# Fitting a nanobody to a Bifidobacterium Gp53 family protein

The site on this Gp53 family protein from Bifidobacterium posed a problem of mixed chemistry. Its largely helical surface set arginines, lysines and a glutamate beside leucines and aromatic rings, so a binder had to accommodate both charges while covering nonpolar patches.

Target sequence, possibly one domain of the protein: MRIELTVDVPPAHWVTENGPHGSHWALSRKRRALKELGYLRCLNGARGVHMAKAHVTAYVQYPSNNRADPTNAGPTAKPIIDGFTWAGLWLDDDSAHVLGPDFRREQGTTGVKGLHRIRFVVEDASAVAVGREA

Starting nanobody: QVQLVESGGGLVQAGGSLRLSCAASGYISDLLSMGWYRQAPGKERELVAGIILWDGVAYYADSVKGRFTISRDNAKNTVYLQMNSLKPEDTAVYYCAARDWDDPGKTYWGQGTQVTVSS

Computed backbone of the complex, before any changes:
């Protein structure tokens, strides 16, 4: 089973490891809003879907043709994935239940100033064969 | 305690518009988001739109994108749902919902307002 959950992230909610952050509580507000957006997205795109184990790939689309490494989306993606957990997509987002996310750069820009987009590809990993590819 | 009161529902022809309102009262300082869900007869309640109250960032279900707009008036503690290009499939009871900042599993619900879209 494979689903896609795409989340638009406006500049007010975008967080990077190497970017400037406001106060500690301003960062906490961003994370909490991102968790809510992830929760709402999952209710619209994956309601009633549950995976005992999942592999996640995050395709990150930037508002410009900058040189950003998509792994810089980690601080933004993590609270969104926590929101998927709140929506019941899996029991918990630890390594026993969620593999990844693996970050990739999406081709092209979002076409909207300051807007990032993350396309989460979520694949059921509970029936993985004895191989170590998953 | 949070109380939510919806208004603005009614009967409208396909292609028409309605504007729903939801006024929040009580202990509202801890609300993170408000939004709209809908439930048609024999169906599960589904998310329509949500909005983060402190910055106005909105989310829309795919089925209503481009047709519905959620907005807020924080001075009145009210959110609105502008529903344009209505289709018979939009016929449902529309429920306002609010979600707590400090208790992320807690959702407050309104009593609902009927929207009926006829051909």
């Amino acid at each position: 089973m494979r689903i896609e959950l795409t989340v638009d992230v406006p500049p007010a909610h975008w967080v990077t490891e190497n970017g400037p952050h406001g106060s500690h509580w301003a960062l906490s507000r961003k994370r909490r809003a991102l968790k809510e957006l992830g929760y709402l997205r999952c209710l619209n795109g994956a309601r009633g879907v549950h995976m005992a184990k999942a592999h996640v790939t995050a395709y990150v689309q930037y508002p410009s043709n900058n040189r950003a490494d998509p792994t810089n989306a980690g601080p933004t993606a993590k609270p969104i994935i926590d929101g998927f957990t709140w929506a019941g997509l899996w029991l918990d987002d630890d390594s026993a239940h969620v593999l990844g996310p693996d970050f990739r750069r999406e081709q092209g820009t979002t076409g909207v100033k300051g807007l990032h987009r993350i396309r989460f590809v979520v694949e059921d990993a509970s029936a993985v064969a004895v191989g170590r590819e998953a | 305690q949070v109380q939510l009161v919806e208004s603005g529902g009614g009967l409208v022809q396909a292609g028409g518009s309605l504007r729903l309102s939801c006024a929040a009262s009580g202990y509202i300082s801890d609300l993170l988001s408000m939004g709209w869900y809908r439930q048609a007869p024999g169906k599960e309640r589904e998310l329509v739109a949500g909005i983060i109250l402190w910055d106005g960032v909105a989310y829309y279900a795919d089925s209503v994108k481009g047709r519905f707009t959620i907005s807020r008036d924080n001075a009145k503690n009210t959110v609105y749902l502008q529903m344009n290009s209505l289709k018979p499939e939009d016929t449902a009871v529309y429920y306002c919902a609010a979600r707590d900042w400090d208790d992320p599993g807690k959702t407050y619900w309104g009593q609902g307002t009927q929207v009926t879209v006829s051909s």

All structures and outcomes were computed, not measured, with each mutation judged from a predicted interface. Residues are numbered sequentially along each chain, without an antibody numbering scheme.

## 1. D55Q

Binder D55, in CDR2, rested against target H13 and hydrogen-bonded to it. With D55Q, predicted affinity fell below that of the starting design, the first running best. Glutamine touched target A12 and H13 but made no hydrogen bond, perhaps because its extra length misplaced the polar end.

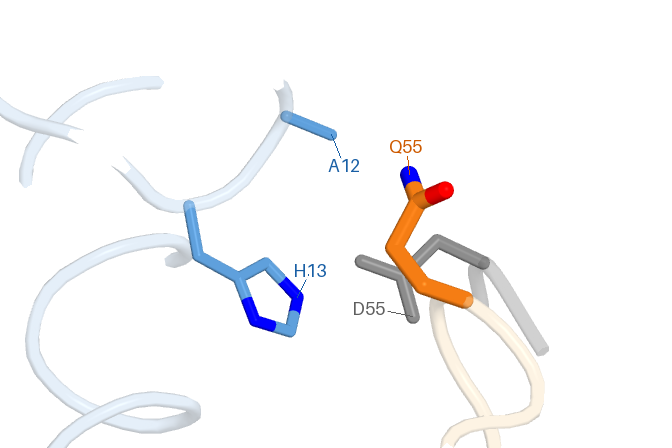
D55Q beside target A12 and H13, with the old side chain gray, the new one orange and target residues blue. The close-ups each come from a single predicted structure, whose polar contacts are dashed; a bond that most other predictions lack is treated as absent in the text.

## 2. R99V

In CDR3, binder R99 lay against target E36 and Y39, forming a salt bridge with the first and a hydrogen bond with the second. The R99V mutant's modelled interaction lost much strength against the running best. No reliable pose emerged. Valine probably lacked both the reach and the charge to engage E36.

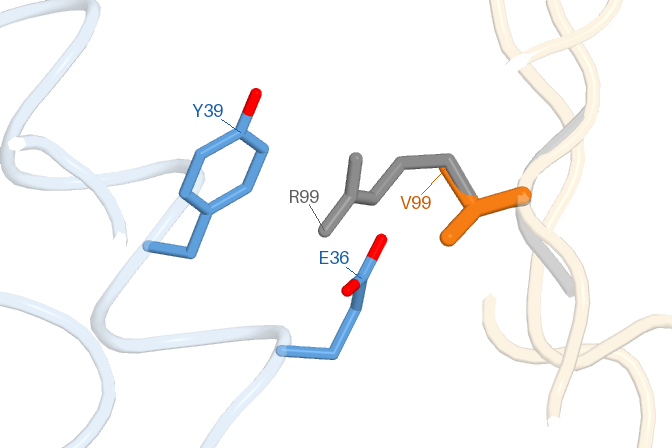
R99V, laid onto the earlier design's pose, with target E36 and Y39.

## 3. V57R

Binder V57, in CDR2, contacted target P10, H13 and L37. After V57R, the binder was predicted to hold on far more loosely than the running best. It could not be placed with confidence, plausibly because a charged group suited this largely nonpolar patch poorly.

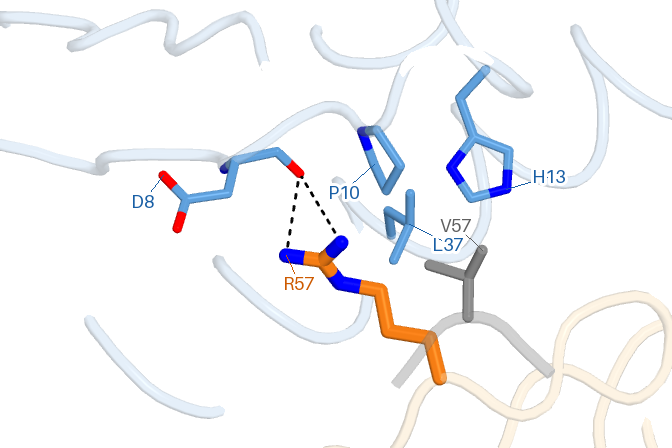
V57R with target D8, P10, H13 and L37.

## 4. Y59K

Binder Y59, also in CDR2, lay across target L40, R41 and N44 and hydrogen-bonded to the last two. Predicted binding with Y59K worsened sharply, leaving no trustworthy pose. Lysine removed the ring and may also have been repelled by target R41.

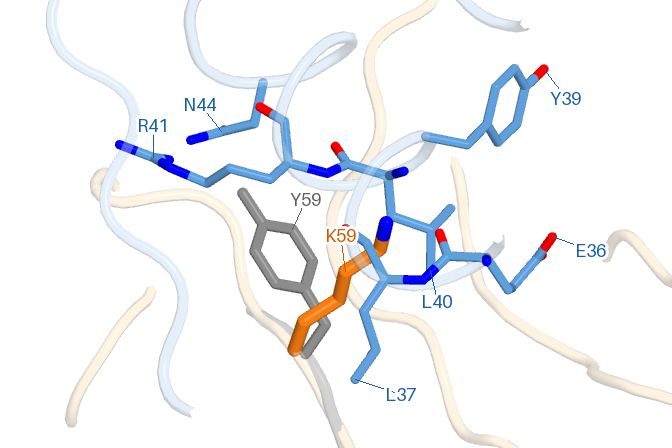
Y59K, laid onto the earlier design's pose, with target E36, L37, Y39, L40, R41 and N44.

## 5. V57Y

This mutation replaced the binder valine that touched target P10, H13 and L37. V57Y was predicted to enhance affinity and became the running best. Tyrosine kept the same three partners, and its broad, uncharged ring probably covered them more fully. Binder L47 also reached target L43, and binder I52 reached target L37, although binder D62 lost its salt bridge to target R41.

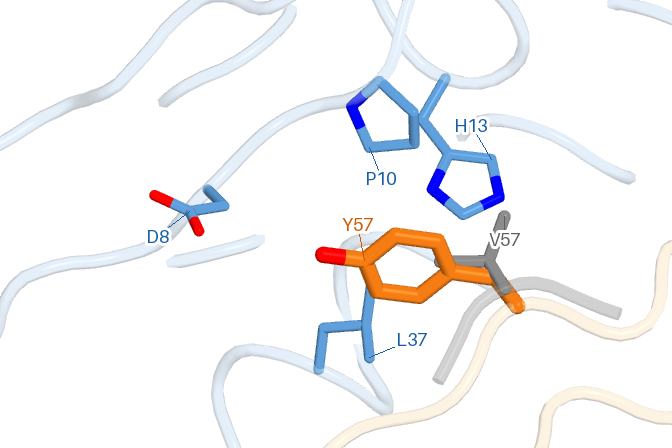
V57Y with target D8, P10, H13 and L37.

## 6. Y59M

Methionine replaced binder Y59, which contacted target L40, R41 and N44. The Y59M mutant was expected to be less able to bind than the running best. It still touched L40 and R41 but lost N44 and both hydrogen bonds, suggesting that nonpolar contact did only part of tyrosine's job.

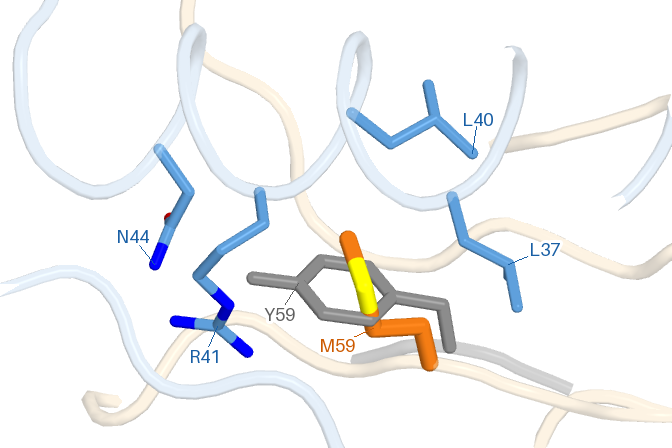
Y59M with target L37, L40, R41 and N44.

## 7. R99F

R99F put an aromatic ring in place of the binder arginine that engaged target E36 and Y39. Computed affinity fell far below the running best, and no dependable pose was found. Bulk alone apparently could not replace arginine's polar contacts.

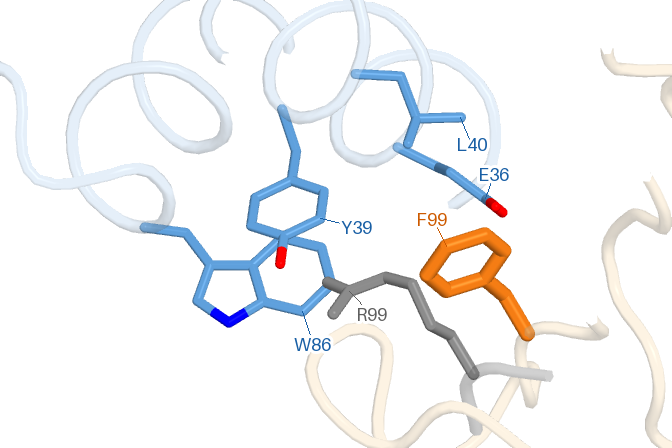
R99F with target E36, Y39, L40 and W86.

## 8. D55S

D55S shortened the binder side chain that hydrogen-bonded to target H13 and removed its charge. The modelled interaction gained strength, making this mutant the running best. Serine kept the bond and nestled against H13. Neighboring binder W54 gained contact with target K30 and a hydrogen bond to the backbone of target R29, so the smaller residue may have let the loop settle closer.

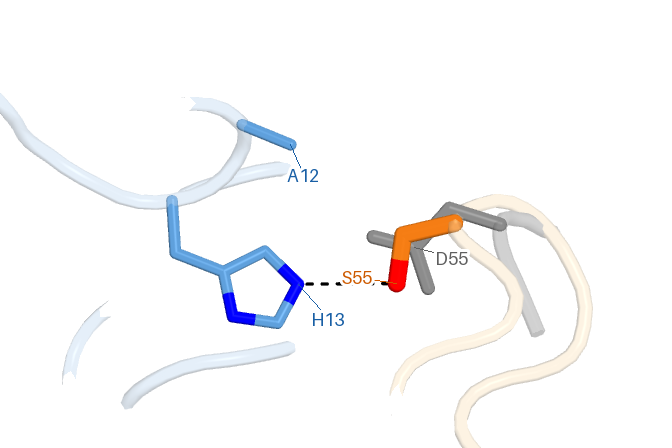
D55S with target A12 and H13.

## 9. S33R

Binder S33, in CDR1, touched target E36 and hydrogen-bonded to it. After S33R, the predicted hold was far looser than that of the running best. Yet arginine formed a salt bridge with E36 and reached target L40, while CDR3 gained polar contacts. Meanwhile binder I52 lost target E36, and binder W54 and Y59 lost hydrogen bonds to target R29 and N44, respectively. The long side chain may have pushed CDR2 out of position.

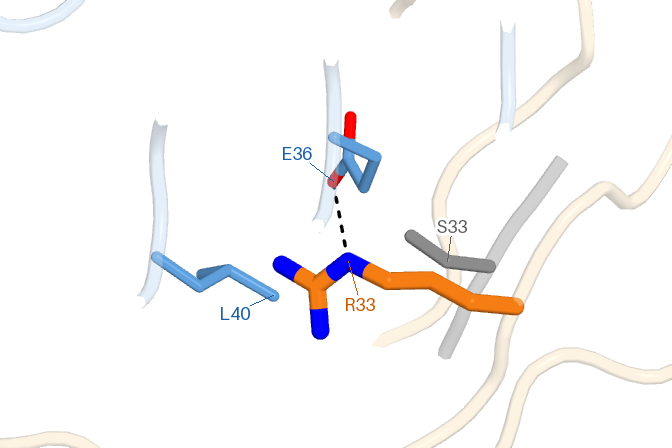
S33R with target E36 and L40.

## 10. G105S

Binder G105, in CDR3, only grazed target W86. Predicted binding with G105S held about steady, and the mutation was not kept. Serine made fuller contact with W86, but this small addition seemed to matter little.

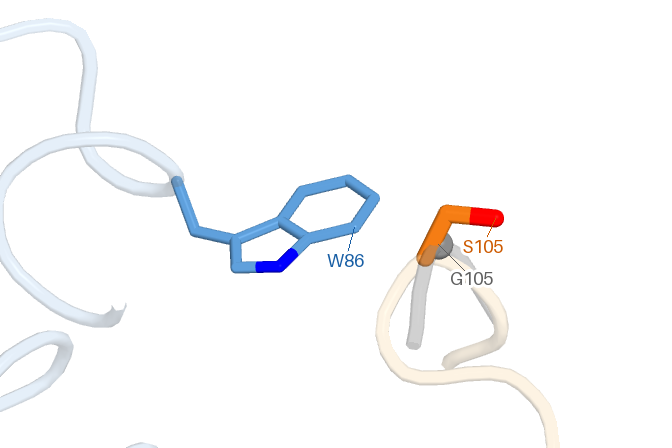
G105S with target W86.

## 11. P104Y

Binder P104, in CDR3, rested on target W86 and hydrogen-bonded to it through the backbone. P104Y was predicted to roughly preserve affinity, so the running best stayed unchanged. Tyrosine scarcely met W86, while binder D103 gained a salt bridge with target R32. The changes may have cancelled, or this stretch may have contributed little.

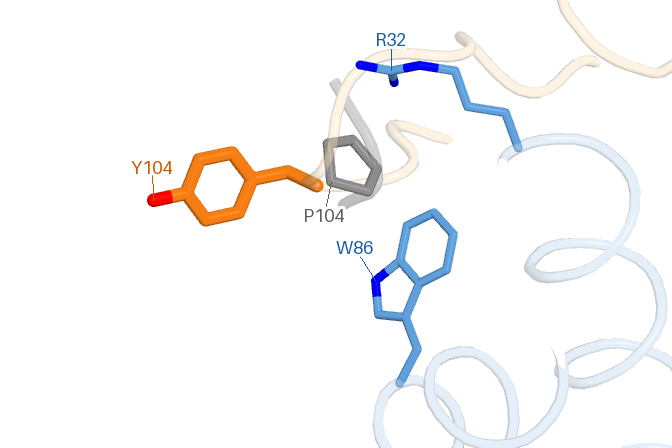
P104Y with target R32 and W86.

## 12. S55R

Arginine replaced binder S55, which touched and hydrogen-bonded to target H13. The S55R mutant was expected to be far less able to bind than the running best. Its pose was uncertain. As with glutamine, the side chain was probably too long, and it added positive charge near a basic surface.

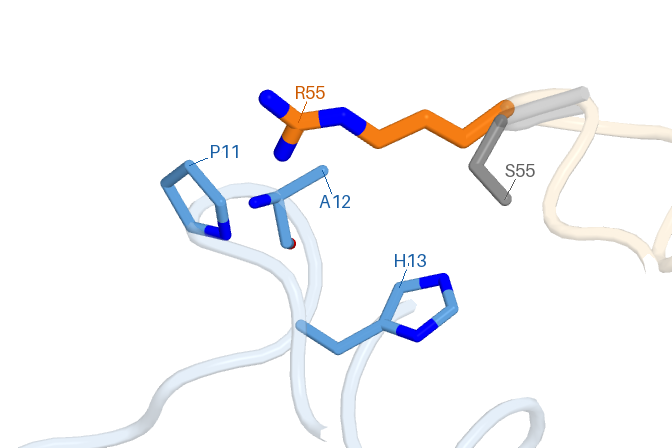
S55R, laid onto the earlier design's pose, with target P11, A12 and H13.

## 13. Y59L

Y59L exchanged the binder tyrosine spanning target L40, R41 and N44 for a branched nonpolar residue. Predicted affinity fell relative to the running best. Like methionine, leucine retained L40 and R41 but lost N44 and the hydrogen bonds. Binder L47 and Y60 picked up contacts with target N44, apparently without making up the loss.

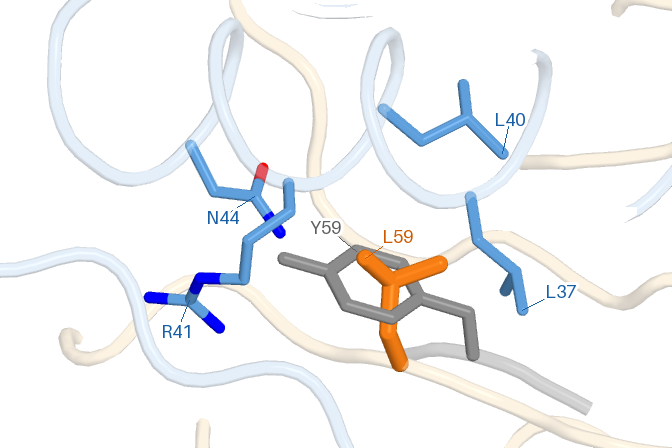
Y59L with target L37, L40, R41 and N44.

## 14. S55V

S55V removed the hydroxyl with which binder S55 bonded to target H13. The computed interaction lost much strength against the running best. Valine touched H13 without a hydrogen bond, and binder W54 lost its contacts with target H13 and K30 and its bond to the target R29 backbone. Being short was apparently not enough, and the branched, nonpolar side chain may have dislodged its neighbor.

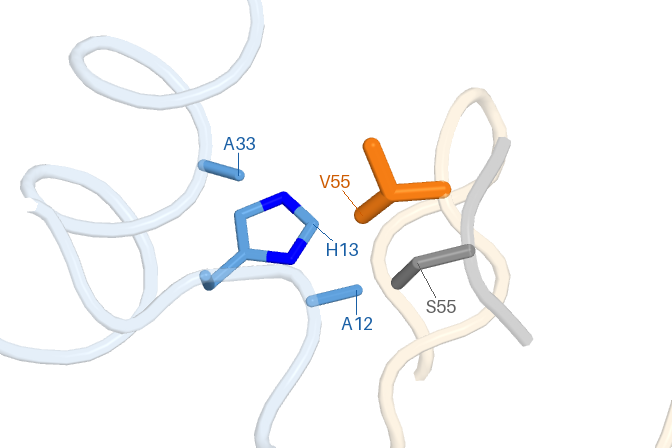
S55V with target A12, H13 and A33.

## 15. L32D

Binder L32, in CDR1, lay against target R32 and E36. After L32D, the binder was predicted to hold on more tightly, and this mutant became the running best. Aspartate gave up E36 and formed a salt bridge with R32, a charge match that probably drove the gain. Elsewhere, binder D62 gained hydrogen bonds to target N44, while binder Y59 lost its bond to target R41 and binder W101 lost its bond to target R32.

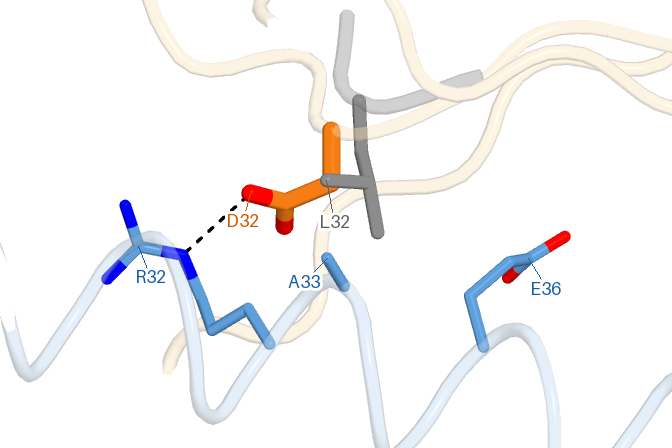
L32D with target R32, A33 and E36.

## 16. R99K

Binder R99 still lay against target E36 and Y39, with a salt bridge to E36. Predicted binding with R99K worsened greatly against the running best, and no convincing pose remained. Lysine preserved the charge, so arginine's reach and flat guanidinium group, which can donate several hydrogen bonds, probably mattered too.

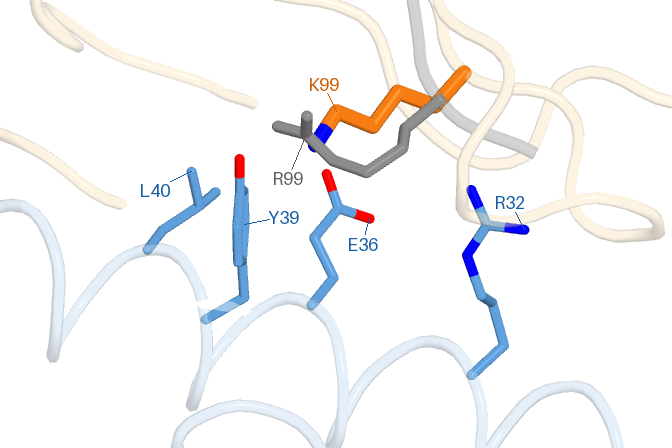
R99K with target R32, E36, Y39 and L40.

## The resulting design

The best design overall carried V57Y, D55S and L32D. Its interface was modelled with confidence, and it was predicted to bind far better than the starting nanobody.

Final sequence: QVQLVESGGGLVQAGGSLRLSCAASGYISDLDSMGWYRQAPGKERELVAGIILWSGYAYYADSVKGRFTISRDNAKNTVYLQMNSLKPEDTAVYYCAARDWDDPGKTYWGQGTQVTVSS

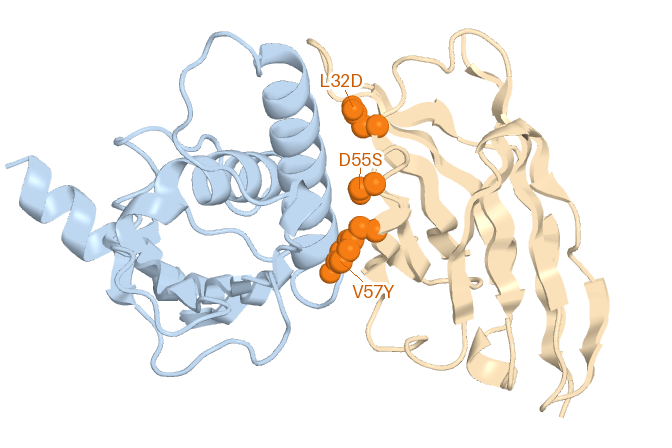
The whole final complex, with the target pale blue, the binder pale orange and side chains that differ from the start as orange spheres.

## What the predictions favor

Around target E36, the predictions favored arginine at binder position 99 and a small hydrogen-bonding serine at 33. Beside target R32, they preferred aspartate to leucine at binder position 32.

In CDR2, they favored a short, polar residue at 55 to bond with target H13, with serine the best tried. Tyrosine was preferred at 57, over target P10, H13 and L37, and at 59, where it covered target L40 and R41 and bonded to N44. Binder W54 and W101 made broad contacts but were never varied, so their importance was untested. The single substitutions at binder 104 and 105 changed little.

The predictions argued against replacing binder R99, even with lysine, against long or nonpolar residues at 55, and against trading Y59 for a purely nonpolar chain. Every positive side chain introduced at binder 33, 55, 57 or 59 brought a large predicted loss, even the one that made a new salt bridge.